# A minibinder against TsaE from Sulfurihydrogenibium

The target is the tRNA threonylcarbamoyladenosine biosynthesis protein TsaE: MGRIIIKNLEELDKLTKEIAKNLKGNEIILLEGDLGAGKTTFTKYLLKNLGVDEDVTSPTFTVMNQYESPNFDIYHIDMYRVNDIDISDLIGNGLIIIEWPKIEIRCDDCKVIKIKIEPLEDDSRIFEINQ

The starting design is a 75-residue minibinder: QYLFLYELRLRVRGRVRRQIYAAPPSELAEQVRQVAAVYGPSVGPARSRTEDRYPRFNPETGELEEITREEAARQ

Modelled complex:
């Protein structure tokens, strides 16, 4: 996938549609980027394009939410306030999306997708995607 | 400041959803009440996810109780 410049939400929607069609439900997506870089917005667009049909009203202290899509479960984890979380029971049992990853993923048979989001001086973002 | 990770299980439209929260123990009851305000009476037992801690959710008080490893094993 490599490095992609995303200029607006329409381009983000197209990017997340392309990512969504290739997901099988056993991947771990690691989202890196500074506060305000777009990790949560990326996650919302990806979940929409995976067929998640719910708006989430979450308490502000939530670390993990589970969502259901037509094809597989989705676990959205935000490690901003915490240094560790045991996800061993989730690996292989759905798509795992981790914002602010602070843990080492040890998995021989899982696919790890690293996405780094960097803001540019305008409202654009650079997405660096490594598999 | 010391934060614990707790898993709550919510019954939403007949399905079980899993959420994990971080809080000091003194704030967990208020967090559970806030979750219950969103999801209603389907808030299930809390479980520690971080360490050798064994919280038991008391549905009558809406609070977590710390129990021993031996007590947790009997449940």
């Amino acid at each position: 996938m490599g490095r992609i410049i995303i200029k607006n939400l329409e381009e983000l929607d197209k990017l997340t549609k392309e990512i969504a069609k290739n997901l099988k439900g056993n991947e771990i997506i690691l989202l890196e980027g500074d506060l305000g870089a777009g990790k949560t917005t990326f996650t919302k667009y990806l979940l929409k394009n995976l067929g998640v049909d719910e708006d989430v009203t979450s308490p502000t202290f939530t670390v993990m939410n589970q969502y259901e899509s037509p094809n597989f479960d989705i676990y959205h984890i935000d490690m901003y306030r915490v240094n560790d979380i045991d996800i061993s029971d989730l690996i292989g049992n759905g798509l795992i999306i981790i914002e602010w990853p602070k843990i080492e993923i040890r998995c021989d048979d899982c696919k790890v997708i690293k996405i780094k989001i960097e803001p540019l001086e305008d409202d654009s973002r650079i997405f660096e995607i490594n598999q | 400041q010391y934060l614990f990770l707790y898993e709550l299980r919510l019954r939403v439209r007949g399905r079980v959803r899993r959420q994990i929260y971080a809080a000091p123990p003194s704030e967990l009851a208020e967090q559970v009440r806030q979750v219950a305000a969103v999801y209603g009476p389907s808030v299930g037992p809390a479980r520690s996810r971080t360490e050798d801690r064994y919280p038991r959710f008391n549905p009558e008080t809406g609070e977590l109780e710390e129990i021993t490893r031996e007590e947790a094993a009997r449940q």

The site centres on a target strand, V63 to E68, and the loop before it, which includes P59 and F61. The target's D53 and E54 and its stretch from R81 to L90 flank this region. The binder's second strand pairs with the target strand through backbone hydrogen bonds, while its first helix lies beside the target's F61.

All structures and binding outcomes here are computational predictions, and none has been measured. Each variant adds mutations to the current lead, initially the starting design, and is ranked against it.

## The first helix and the paired strand

Q31->V ranks about the same as the starting design and is not kept. Valine packs against the target's F61 as glutamine does, suggesting that this contact does not need an amide. Elsewhere, binder R17 gains packing on target Q66, and binder R49 loses its salt bridge to target D89.

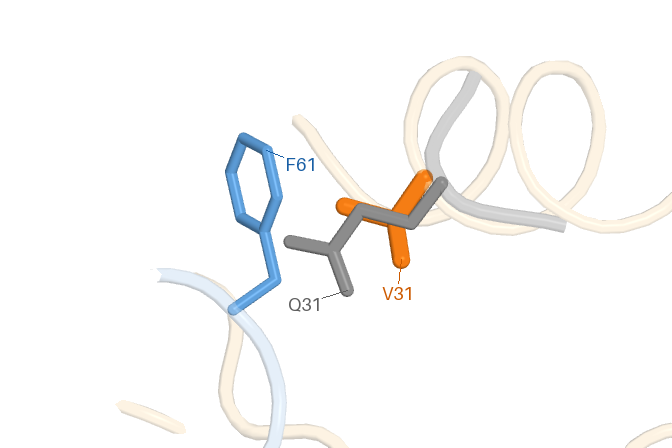
Q31->V beside the target's F61, with the old side chain in gray, the new one in orange and target residues in blue. Throughout, dashed lines are the polar contacts of just the one model drawn; a bond that most other predictions lack is treated as absent in the text.

R18->A ranks far lower. In the lead, this strand arginine hydrogen bonds to the target's Q66, packs against it and forms a salt bridge with the target's D89. With alanine, the binder has no reliable predicted placement. Alanine can still make backbone hydrogen bonds, so the loss of the long, charged side chain is the likely cause.

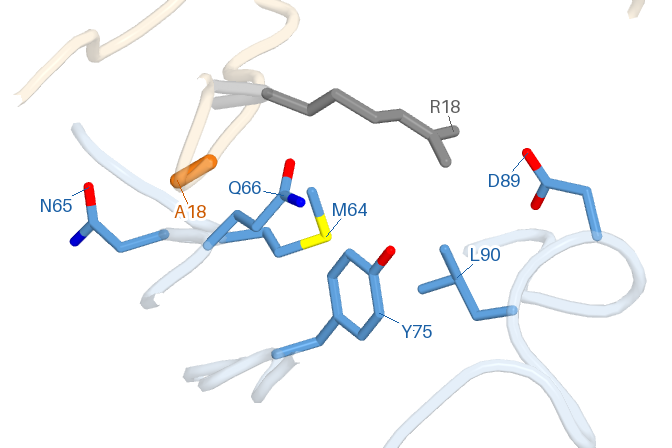
R18->A overlaid on the starting design's pose, near target residues M64, Q66 and D89.

With A29->P, the design ranks lower. This helix alanine has no consistent contact with the target, yet the variant's position on the target becomes uncertain. Proline lacks the backbone NH used in helical hydrogen bonding, so it may distort the binder itself.

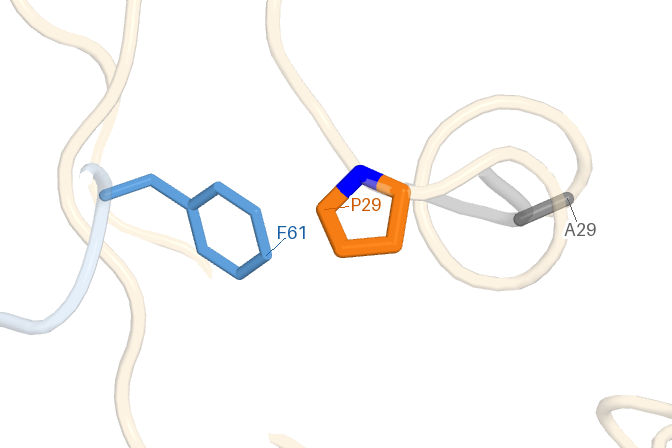
A29->P overlaid on the starting design's pose, with the target's F61.

V35->F ranks lower. The valine, also on the first helix, only grazes the target's P59, and the phenylalanine variant yields no dependable model of the complex. A large ring may be hard to fit between the helix and this target loop.

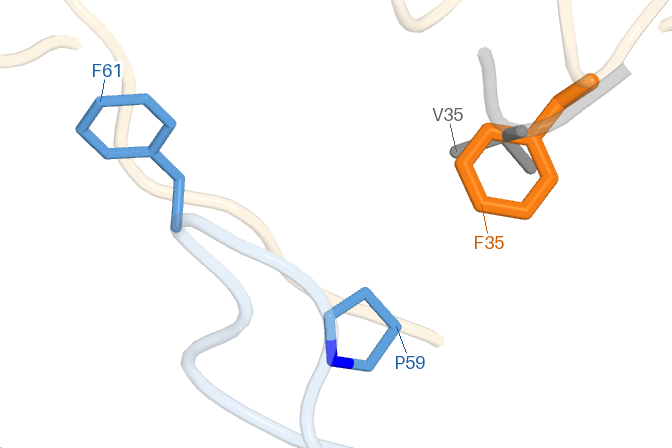
V35->F near the target's P59 and F61.

## Side chains on and beside the strand pair

L5->M leaves the ranking essentially unchanged and is not adopted. From the binder's first strand, leucine packs against the target's V63, V82 and I85. Methionine keeps V63 and V82 but loses I85, so this hydrophobic patch appears to tolerate some change in shape.

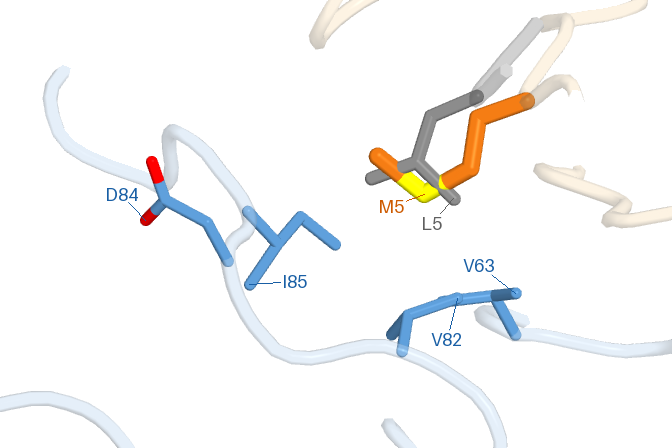
L5->M with target residues V63, V82, D84 and I85.

Together, I20->M and V35->Y rank lower. In the lead, I20 pairs its backbone with the target's V63 and M64 and packs against both, as well as I85. The variant cannot be placed with confidence. Tyrosine at 35 echoes the phenylalanine result, but its effect cannot be separated from the methionine's.

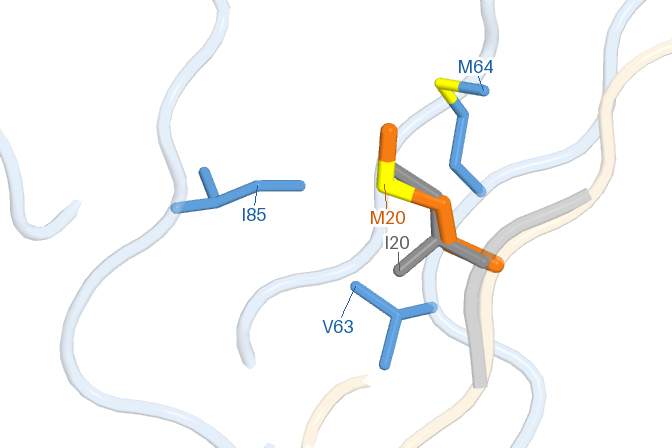
I20->M with the target's V63, M64 and I85.

The combination of Y21->V and P55->F ranks higher and becomes the current lead. On the paired strand, tyrosine packs against the target's P59 and T62, whereas valine only brushes F61, T62 and V63. Position 55, on the binder's fourth strand, has no regular target contact before or after. Binder R17 again gains packing on target Q66, and binder R49 loses its bridge to target D89. The contacts do not explain the gain. Both new residues suit strands and might steady the fold, though neither is tested alone.

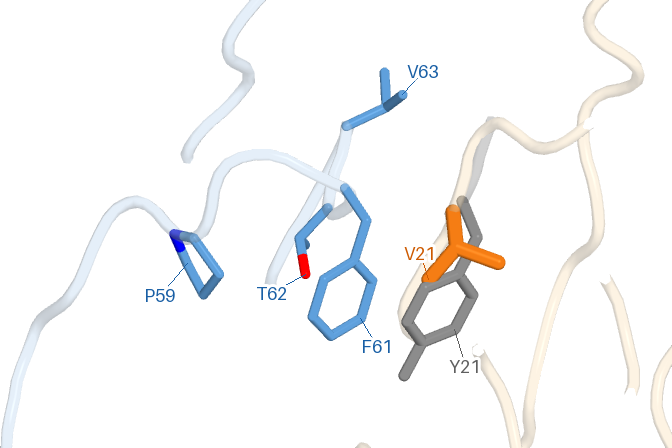
Y21->V among target residues P59, F61, T62 and V63.

A variant with R17->L, R18->L and I20->M ranks lower. The backbone pairing at 18 and 20 survives, but the leucines give up the salt bridges from 17 to target E54 and from 18 to target D89. Position 17 also loses a hydrogen bond to target Q66, and methionine no longer packs on target V63. Binder R15 gains a bridge to target D73, while binder R49 loses its hydrogen bond to target D86. Removing positive charge beside acidic residues plausibly contributes to the drop.

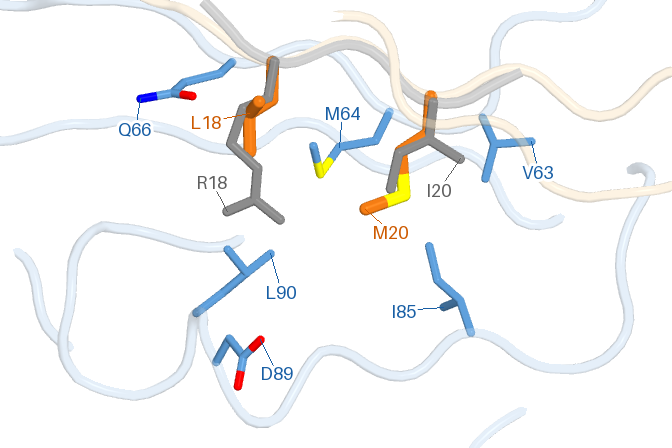
I20->M and R18->L near the target's V63, M64, Q66 and D89.

V21->A ranks far lower. The valine touches the target's F61, T62 and V63 only lightly, yet with alanine no convincing complex emerges. Tyrosine and valine both support a placement, and both favor strands more than alanine does. The position may need that preference, or simply more bulk than a methyl group.

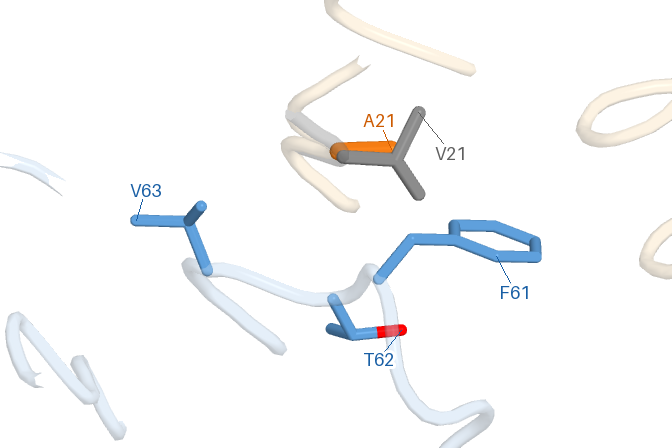
V21->A beside the target's F61, T62 and V63.

## The third strand and the flanks of the site

A46->I ranks higher, and this variant takes over as the current lead. Neither residue makes a lasting contact with the target, so the interface offers no direct explanation. Position 46 lies on the binder's third strand, where a branched hydrophobic side chain could improve the fold's own packing.

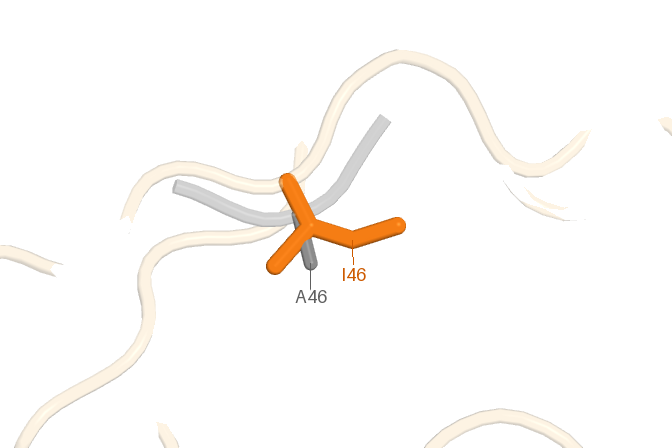
A46->I, with no target residue close enough to be drawn.

Combining R13->F with Q31->N gives a variant that ranks far lower. From a binder loop, R13 forms salt bridges with the target's D53 and E54, while phenylalanine finds no stable contact. Asparagine still packs on target F61, although binder R17 stops packing on target Q66. The lost charge pairing is the more obvious suspect, but the shorter residue at 31 may share the blame.

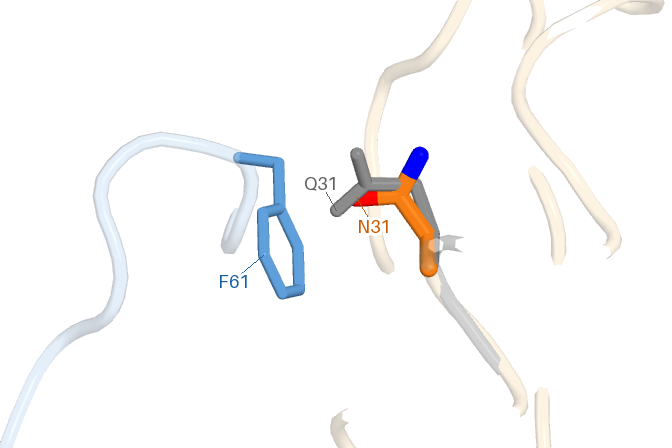
Q31->N beside the target's F61.

## Along the paired strand

A22->E ranks far lower. The backbone hydrogen bond to the target's F61 remains, and glutamate adds packing against the target's V82. Binder L3 also shifts from target R81 to V82. The added contact puts a carboxylate against a hydrophobic side chain, which probably carries a cost in crowding or lost hydration.

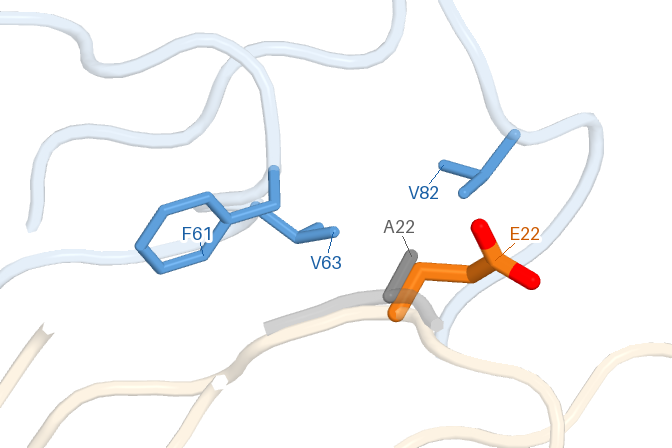
A22->E with target residues F61, V63 and V82.

R13->E, R18->E and I20->L together rank far lower. The lead's R13 bridges to target D53 and E54, its R18 bridges to target D89, and its I20 sits against target V63 and M64. The variant has no trustworthy placement. Repulsion between the new glutamates and the acidic target residues is a reasonable inference, with the leucine's part unresolved.

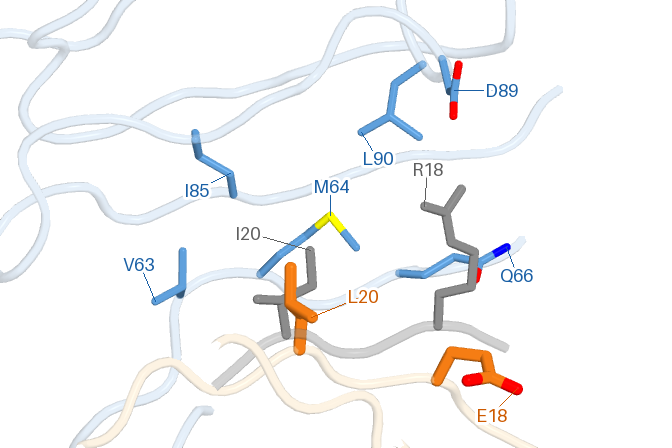
I20->L and R18->E near the target's V63, M64, Q66 and D89.

With R17->N and I20->Y, the design also ranks far lower. Asparagine keeps the packing on target Q66 but loses the salt bridge to target E54. Tyrosine preserves the backbone pairing and the contact with target M64, while trading V63 for I85. Binder R49 loses its hydrogen bond to target D86. Either the missing charge or the bulky ring could be responsible.

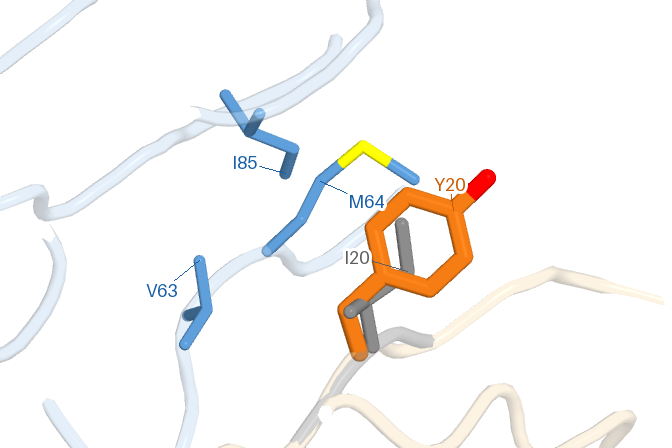
I20->Y with the target's V63, M64 and I85.

## Around the target's F61

The variant carrying Q31->Y, V35->D and T50->D ranks higher and becomes the current lead. Tyrosine retains the packing on target F61, and D35 now packs there too, where the lead's valine has no consistent contact. Loop position 50 has no steady target contact in either form. Binder Q34 also gains packing on F61, binder Y39 hydrogen bonds to target S58, and binder A22 gains a backbone hydrogen bond to target R81. The helix seems to settle more fully against the target loop, though no single mutation can be credited.

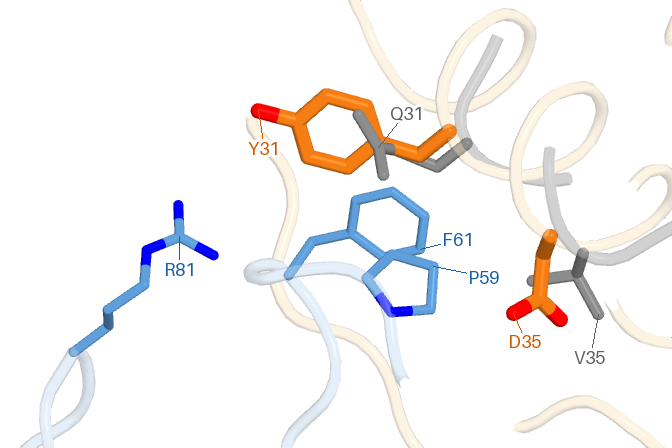
Q31->Y and V35->D near the target's P59, F61 and R81.

A22->P ranks far lower. The hydrogen bonds from alanine's backbone to the target's F61 and R81 disappear, and proline packs on the target's T62 and V63 instead. Binder V21 and Y31 lose F61, and binder L3 loses R81, although binder R49 regains its bridge to target D89. Having no backbone NH, proline probably disrupts the end of the strand pairing and its neighboring contacts.

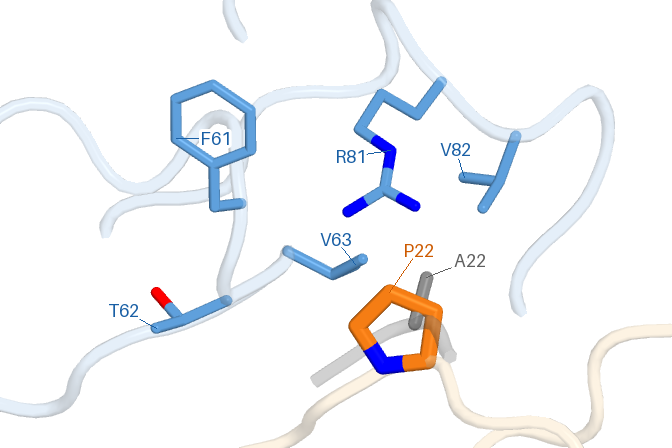
A22->P among target residues F61, T62, V63, R81 and V82.

## What this target wants from a binder

The best design carries Y21->V, Q31->Y, V35->D, A46->I, T50->D and P55->F. It ranks far higher than the start in predicted binding, and its modelled interface is confident.

Its sequence is: QYLFLYELRLRVRGRVRRQIVAAPPSELAEYVRQDAAVYGPSVGPIRSRDEDRYFRFNPETGELEEITREEAARQ

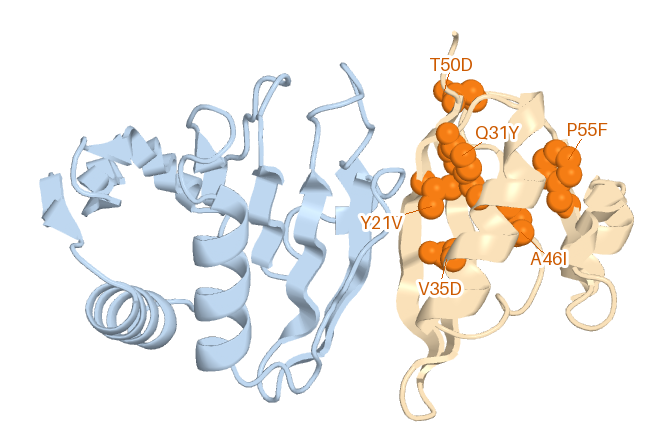
The final complex, with the target in pale blue, the binder in pale orange and side chains that differ from the start as orange spheres.

The predictions favor a strand whose backbone at binder positions 18, 20 and 22 pairs with the target's Q66, V63 and M64, and F61, respectively. They favor small alanine at 22, rather than glutamate or proline, and valine over alanine at 21. Isoleucine is the best-supported choice at 20, although its replacements appear only alongside other mutations.

Arginines at binder positions 13, 15, 17 and 18 meet the target's D53, E68, E54 and D89, respectively. The evidence is most direct at 18, but every variant that replaces R13, R17 or R18 ranks lower. Binder position 5 accepts leucine or methionine against a hydrophobic patch.

On the first helix, the models favor Y31, Q34 and D35 gathered around the target's F61, and disfavor proline at 29 and a large aromatic ring at 35. Away from the target, they favor isoleucine at binder position 46, possibly because it supports the fold that presents the interface.